# A helical minibinder against an Acinetobacter DUF465 protein

A phenylalanine juts from one end of a helical face on the DUF465 domain-containing protein of Acinetobacter sp. 2JN-4. Beyond its ring, a strip of leucine and isoleucine side chains, bordered by polar residues, runs toward a histidine and a tyrosine. This face was the target site for a 94-residue minibinder.

Target sequence: MNLRDQFCIEPNDTIDKLLDEQKQLDSEILSLREEIDIYDELKRCYPDLQFKIEQLKIIQNHKLDYLRNKLKALNSLSKYVSD

Starting binder: NSSSAVEEELETALEEAMEFAVDLIDEVTELKKEYGNSPESKEIQFDLLFKLLDKVEDVQTAAEKTGDKEPIKKVNKKLTDITSEAVSAVFSPQ

Every structure and binding change here came from a model's prediction of each variant's interface, not from measurement.

The starting binder laid its second and third helices along the site. Binder Q60, N76 and L79 surrounded target F51, binder L49, F50 and L53 covered the middle around target I59, and binder F46 and F91 reached target Y66. Each round altered the parent, meaning the best design up to that point.

## The aromatic ends and the hydrophobic middle

Round 1 made K42->I in the second helix, and computed binding was essentially unchanged. Both lysine and isoleucine rested against target Y66, suggesting that this contact needed some hydrocarbon surface but not the positive charge. The parent kept its lysine.

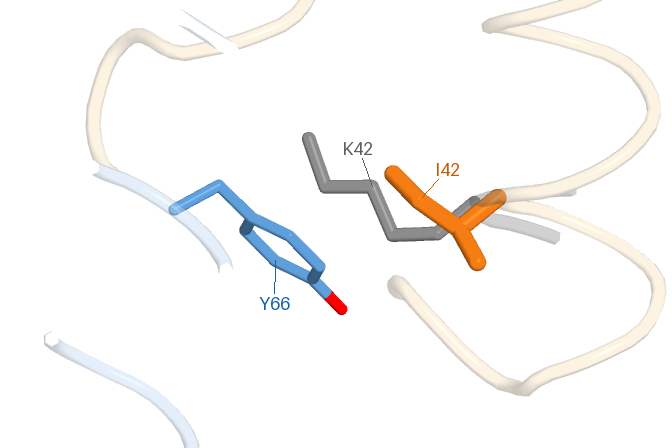
K42->I beside target Y66, with the old side chain gray, the new one orange and the target residue blue. Throughout, dashed lines are the polar contacts of just the one model drawn; the text follows the consensus of the predictions, so the two can differ.

In round 2, Q60->M in the second helix ranked worse and was dropped. The binder's glutamine had lain against target F51, whereas the variant could not be placed reliably. Methionine often suits an aromatic neighbor, so the result hinted that the polar amide mattered here.

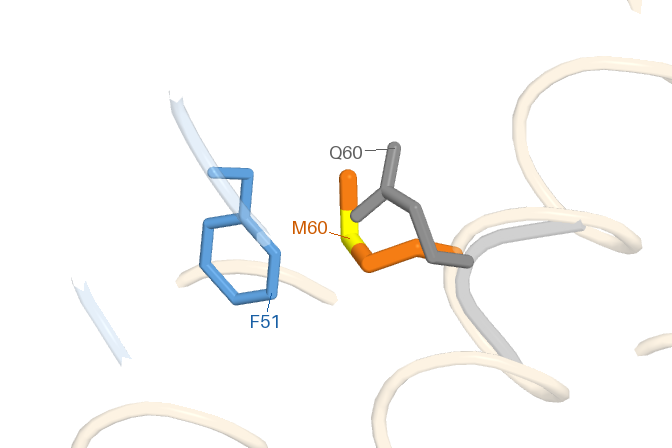
Binder Q60->M near target F51, with the variant laid onto the parent's pose.

Round 3 tried F91->L in the third helix, and computed binding went down. The phenylalanine had spanned target H62, K63 and Y66, and with leucine the binding position became uncertain. A flat ring probably fitted among two aromatic side chains and a lysine's carbon chain better than a smaller, branched group. F91 stayed.

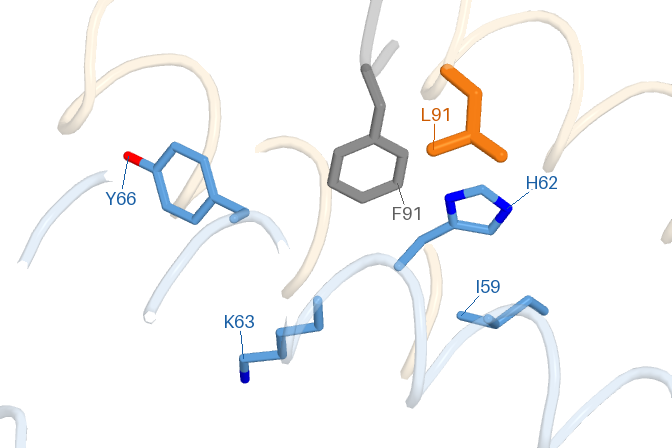
F91->L with target I59, H62, K63 and Y66.

The round 4 combination, L49->S/F50->L/Q60->M, was computed to be unfavorable and was discarded. Binder L49 had touched target I59, binder F50 had covered target L56, I59 and Q60, and the binder's own Q60 had met target F51. No dependable arrangement emerged for the variant. Losing hydrophobic surface may have hurt, but the methionine had already been unfavorable alone.

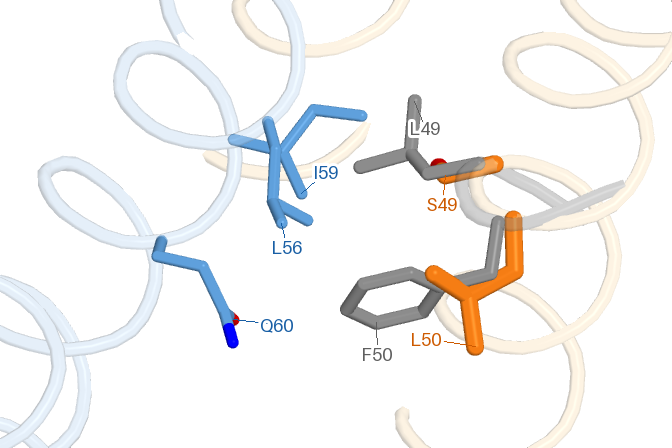
F50->L and L49->S near target L56, I59 and Q60, with the variant laid onto the parent's pose.

With Q60->I in round 5, the modelled interface deteriorated. The glutamine's contact with target F51 gave way to an uncertain placement, and the parent was retained. A flexible and a branched hydrophobic residue had now both fared poorly here, which supported the inference that the position preferred a polar group.

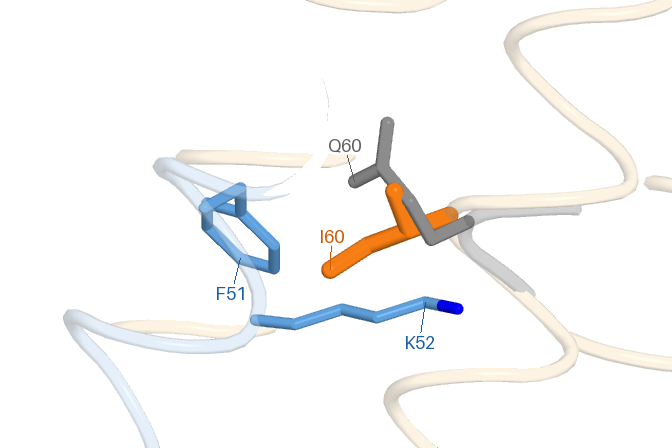
Binder Q60->I near target F51 and K52, with the variant superimposed on the parent's pose.

Round 6 introduced L53->V/N76->D/T80->S, which was predicted to destabilize the complex. In the parent, L53 had sat against target Q55, L56 and I59, N76 had touched target F51, and T80 had hydrogen-bonded to target Q55. The variant's contacts were too uncertain to read, and it was set aside. Shorter side chains or a new charge beside the phenyl ring could have been responsible, but the effects were inseparable.

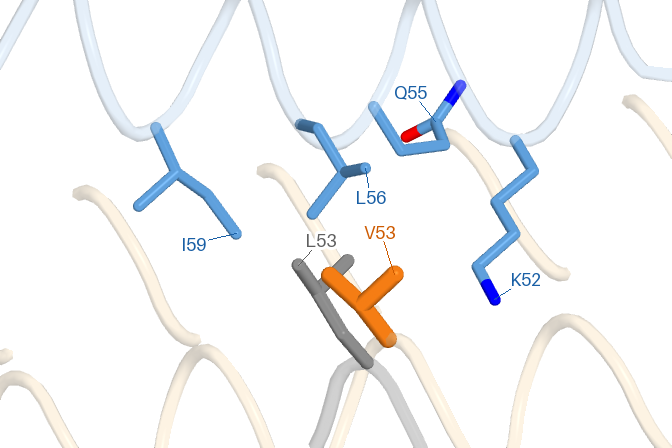
L53->V with target K52, Q55, L56 and I59.

F50->N/L53->I/F91->L ranked worse in round 7 and was not kept. Binder F50 and L53 had shared target L56 and I59, while binder F91 had covered the tyrosine end. The model found no convincing placement for the variant. Asparagine would seem a poor partner for the hydrophobic strip, although F91->L alone could have accounted for the decline.

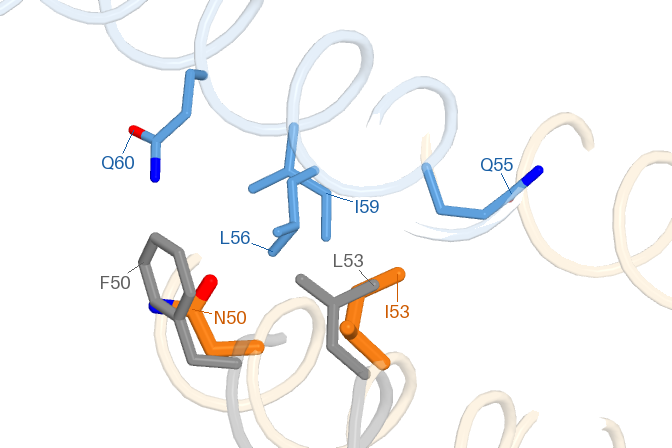
L53->I and F50->N with target Q55, L56, I59 and Q60.

## The flanks of the site

Round 8 made V56->T in the second helix, and the ranking hardly moved. The valine had only grazed target F51 and Q55, and the similarly sized threonine held no consistent target contact. There was apparently little to lose at this position in that parent, which remained in place.

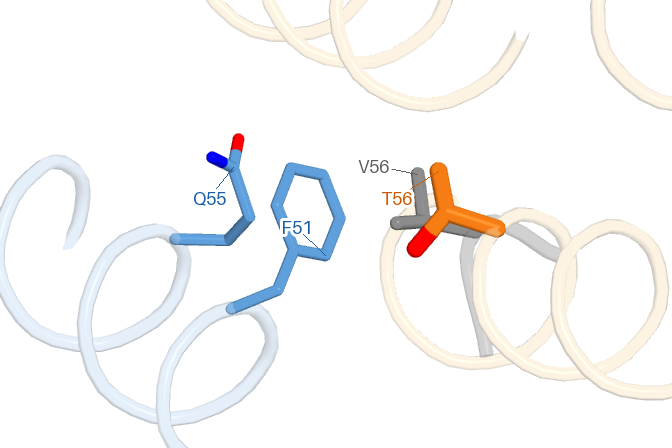
V56->T with target F51 and Q55.

In round 9, E57->N in the second helix sent computed binding up, and the variant became the parent. The glutamate had formed a salt bridge with target K52. Asparagine stayed against that lysine without the charge pairing, and binder V56 now settled onto target F51. The shorter, neutral side chain may have let the helix sit more snugly, and an exposed salt bridge is often worth little because water competes for both charges.

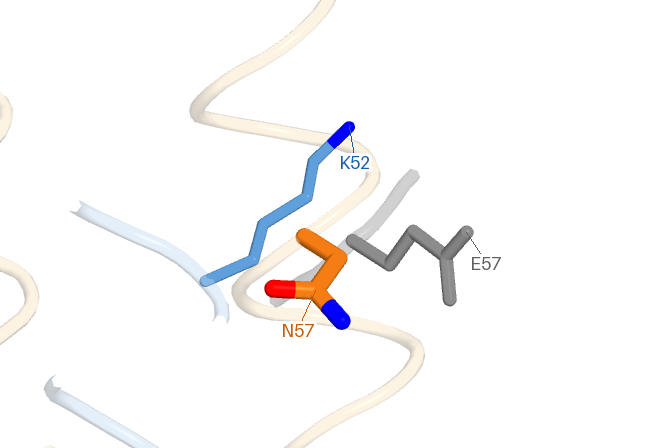
E57->N beside target K52.

Round 10 placed S84->H in the third helix, and the modelled interface improved. Serine had made no lasting target contact, whereas histidine reached target I58. Elsewhere, binder Q60 gained a hydrogen bond to target K52. The ring plausibly covered a hydrophobic surface beyond serine's reach while remaining polar enough for the edge of the site. H84 was carried forward.

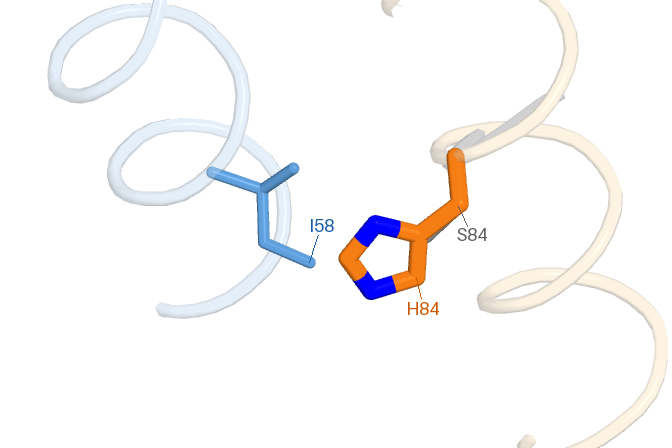
S84->H beside target I58.

## Packing around the target's rings

F91->A, in round 11, ranked far worse and was rejected. The phenylalanine's contacts with target H62, K63 and Y66 vanished, and the binder adopted a different pose in which the alanine merely brushed target L77 and Y80. Together with the leucine result, this suggested that the large aromatic side chain helped to hold the binder in register along the target helix.

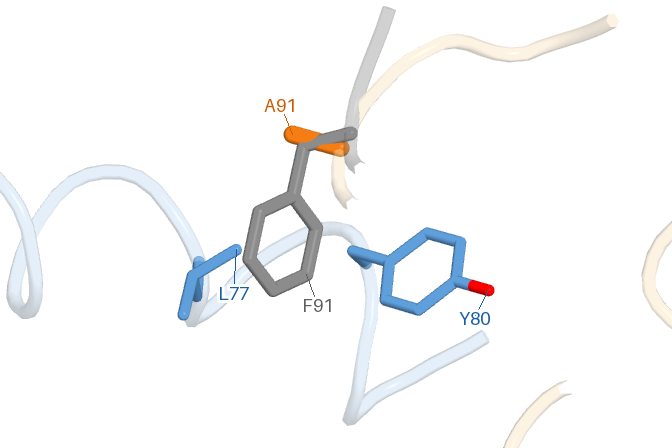
F91->A near target L77 and Y80, with the parent binder laid onto the new pose.

Computed binding went down with V56->L in round 12, so valine stayed. Leucine leaned on target F51 just as valine had, but binder Q60 and T61 both lost hydrogen bonds to target K52. The extra bulk may have displaced these nearby polar contacts without finding a new partner of its own.

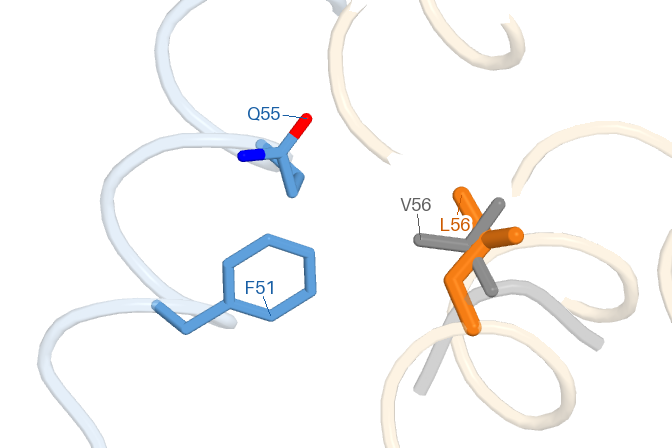
V56->L with target F51 and Q55.

Round 13 tested L79->M in the third helix, which was computed to be unfavorable. Leucine had been seated against target F51, while methionine made only glancing contact with target F51 and Q55. The hydrogen bond from binder Q60 to target K52 also disappeared. The branched leucine probably presented a better-shaped surface to the ring than the flexible methionine, and it was retained.

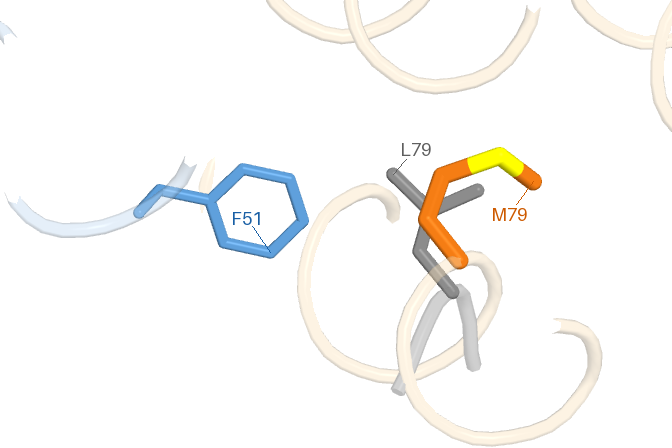
L79->M beside target F51.

In round 14, V87->A in the third helix was predicted to stabilize the complex and entered the parent. Alanine preserved the valine's contacts with target I59 and H62. Binder T83 picked up close contacts with target Q55 and I59, and binder H84 gained a hydrogen bond to target H62. On the second helix, K42 lost target Y66, and F46 lost target K63 and Y66. Removing two methyl groups may have allowed the third helix to sit closer, at some cost to the second.

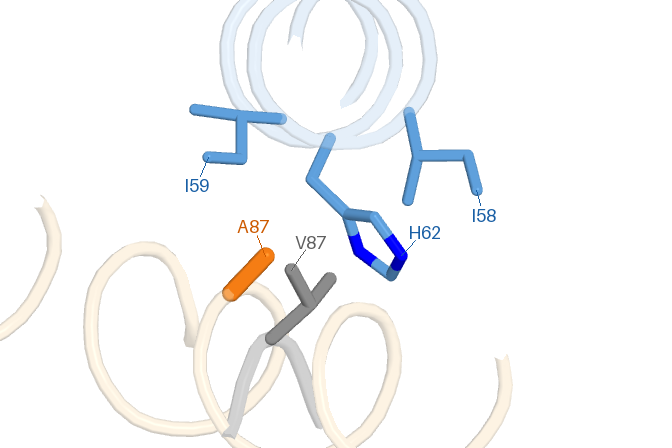
V87->A with target I58, I59 and H62.

## The stretch from target D48 to L56

Round 15 combined F50->L/Q60->H/T61->K, which ranked better, and all three substitutions were carried forward. Binder F50 by then only skimmed target L56, as did its leucine replacement. Histidine maintained the glutamine's contact with target F51, and lysine hydrogen-bonded to the backbone of target D48, whereas threonine had lacked a regular partner in this parent. Binder F46 also gained target I59 and Q60, and binder L53 gained target K52.

Histidine offered a ring while keeping the polarity that methionine and isoleucine lacked, and lysine offered a longer reach. Either could have helped, but none of the three substitutions was tested alone.

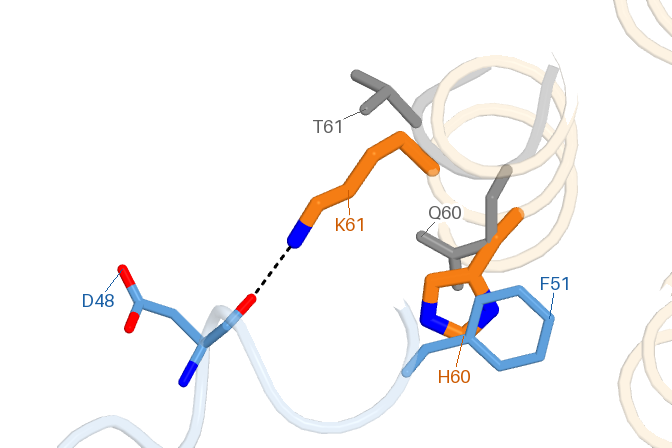
Binder Q60->H and T61->K with target D48 and F51.

The modelled interface deteriorated after L50->A in round 16, and leucine was kept. Its light contact with target L56 disappeared, binder F46 lost target I59 and Q60, and binder L49 lost target I59. Although the leucine touched little of the target itself, its bulk seemed to support the neighbors covering the hydrophobic strip.

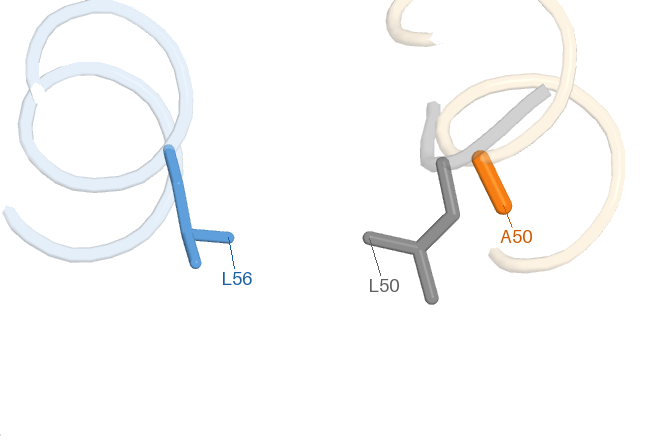
L50->A beside target L56.

Round 17 made N76->F in the third helix, and computed binding went down. Both side chains lay against target F51, and binder K42 regained target Y66, so the contacts did not explain the decline. The parent kept its asparagine.

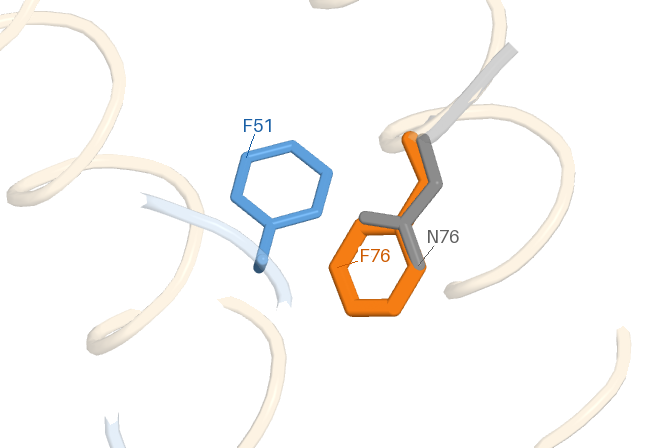
N76->F beside target F51.

## The interface as a whole

The best design was the parent established in round 15. It carried F50->L/E57->N/Q60->H/T61->K/S84->H/V87->A, ranked far better than the starting binder and had a confidently predicted interface.

Final binder: NSSSAVEEELETALEEAMEFAVDLIDEVTELKKEYGNSPESKEIQFDLLLKLLDKVNDVHKAAEKTGDKEPIKKVNKKLTDITHEAASAVFSPQ

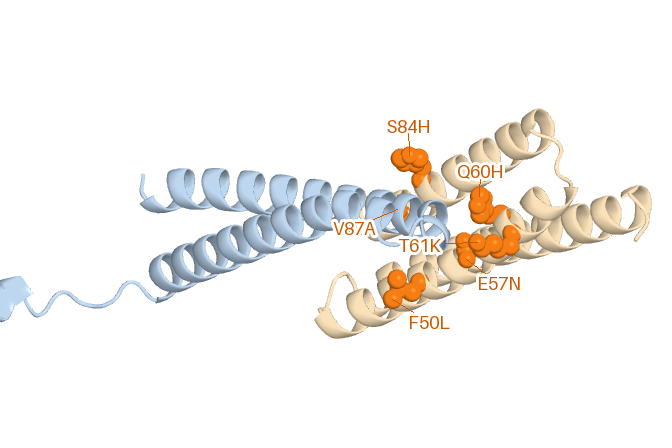
The final complex, with the target pale blue, the binder pale orange and the side chains that differ from the start as orange spheres.

Around target F51, the predictions favored a mixed pocket of branched hydrophobic residues at binder V56 and L79 and polar ones at binder H60 and N76. Next to it, neutral binder N57 was preferred to glutamate against target K52, which formed a salt bridge with binder D54 in the final model. The long binder K61 reached the backbone of target D48, though its individual contribution was unresolved.

Along the middle, the favored design used hydrophobic binder F46, L49 and L53 to cover target L56 and I59, apparently supported by binder L50. Binder T80 and T83 supplied hydrogen bonds to target Q55. The predictions preferred a small alanine at binder position 87 and a histidine at 84, which met target I58 and hydrogen-bonded to target H62. The clearest preference was for the aromatic binder F91 against target H62, K63 and Y66.

On the binder, the predictions argued against shrinking F91, trimming position 50 to alanine, putting methionine or isoleucine at 60, enlarging V56 or N76, and exchanging L79 for methionine. Added hydrophobic bulk around target F51 was repeatedly computed to be unfavorable, which suggested that this site rewards closely fitted side chains with polar groups kept along its rim.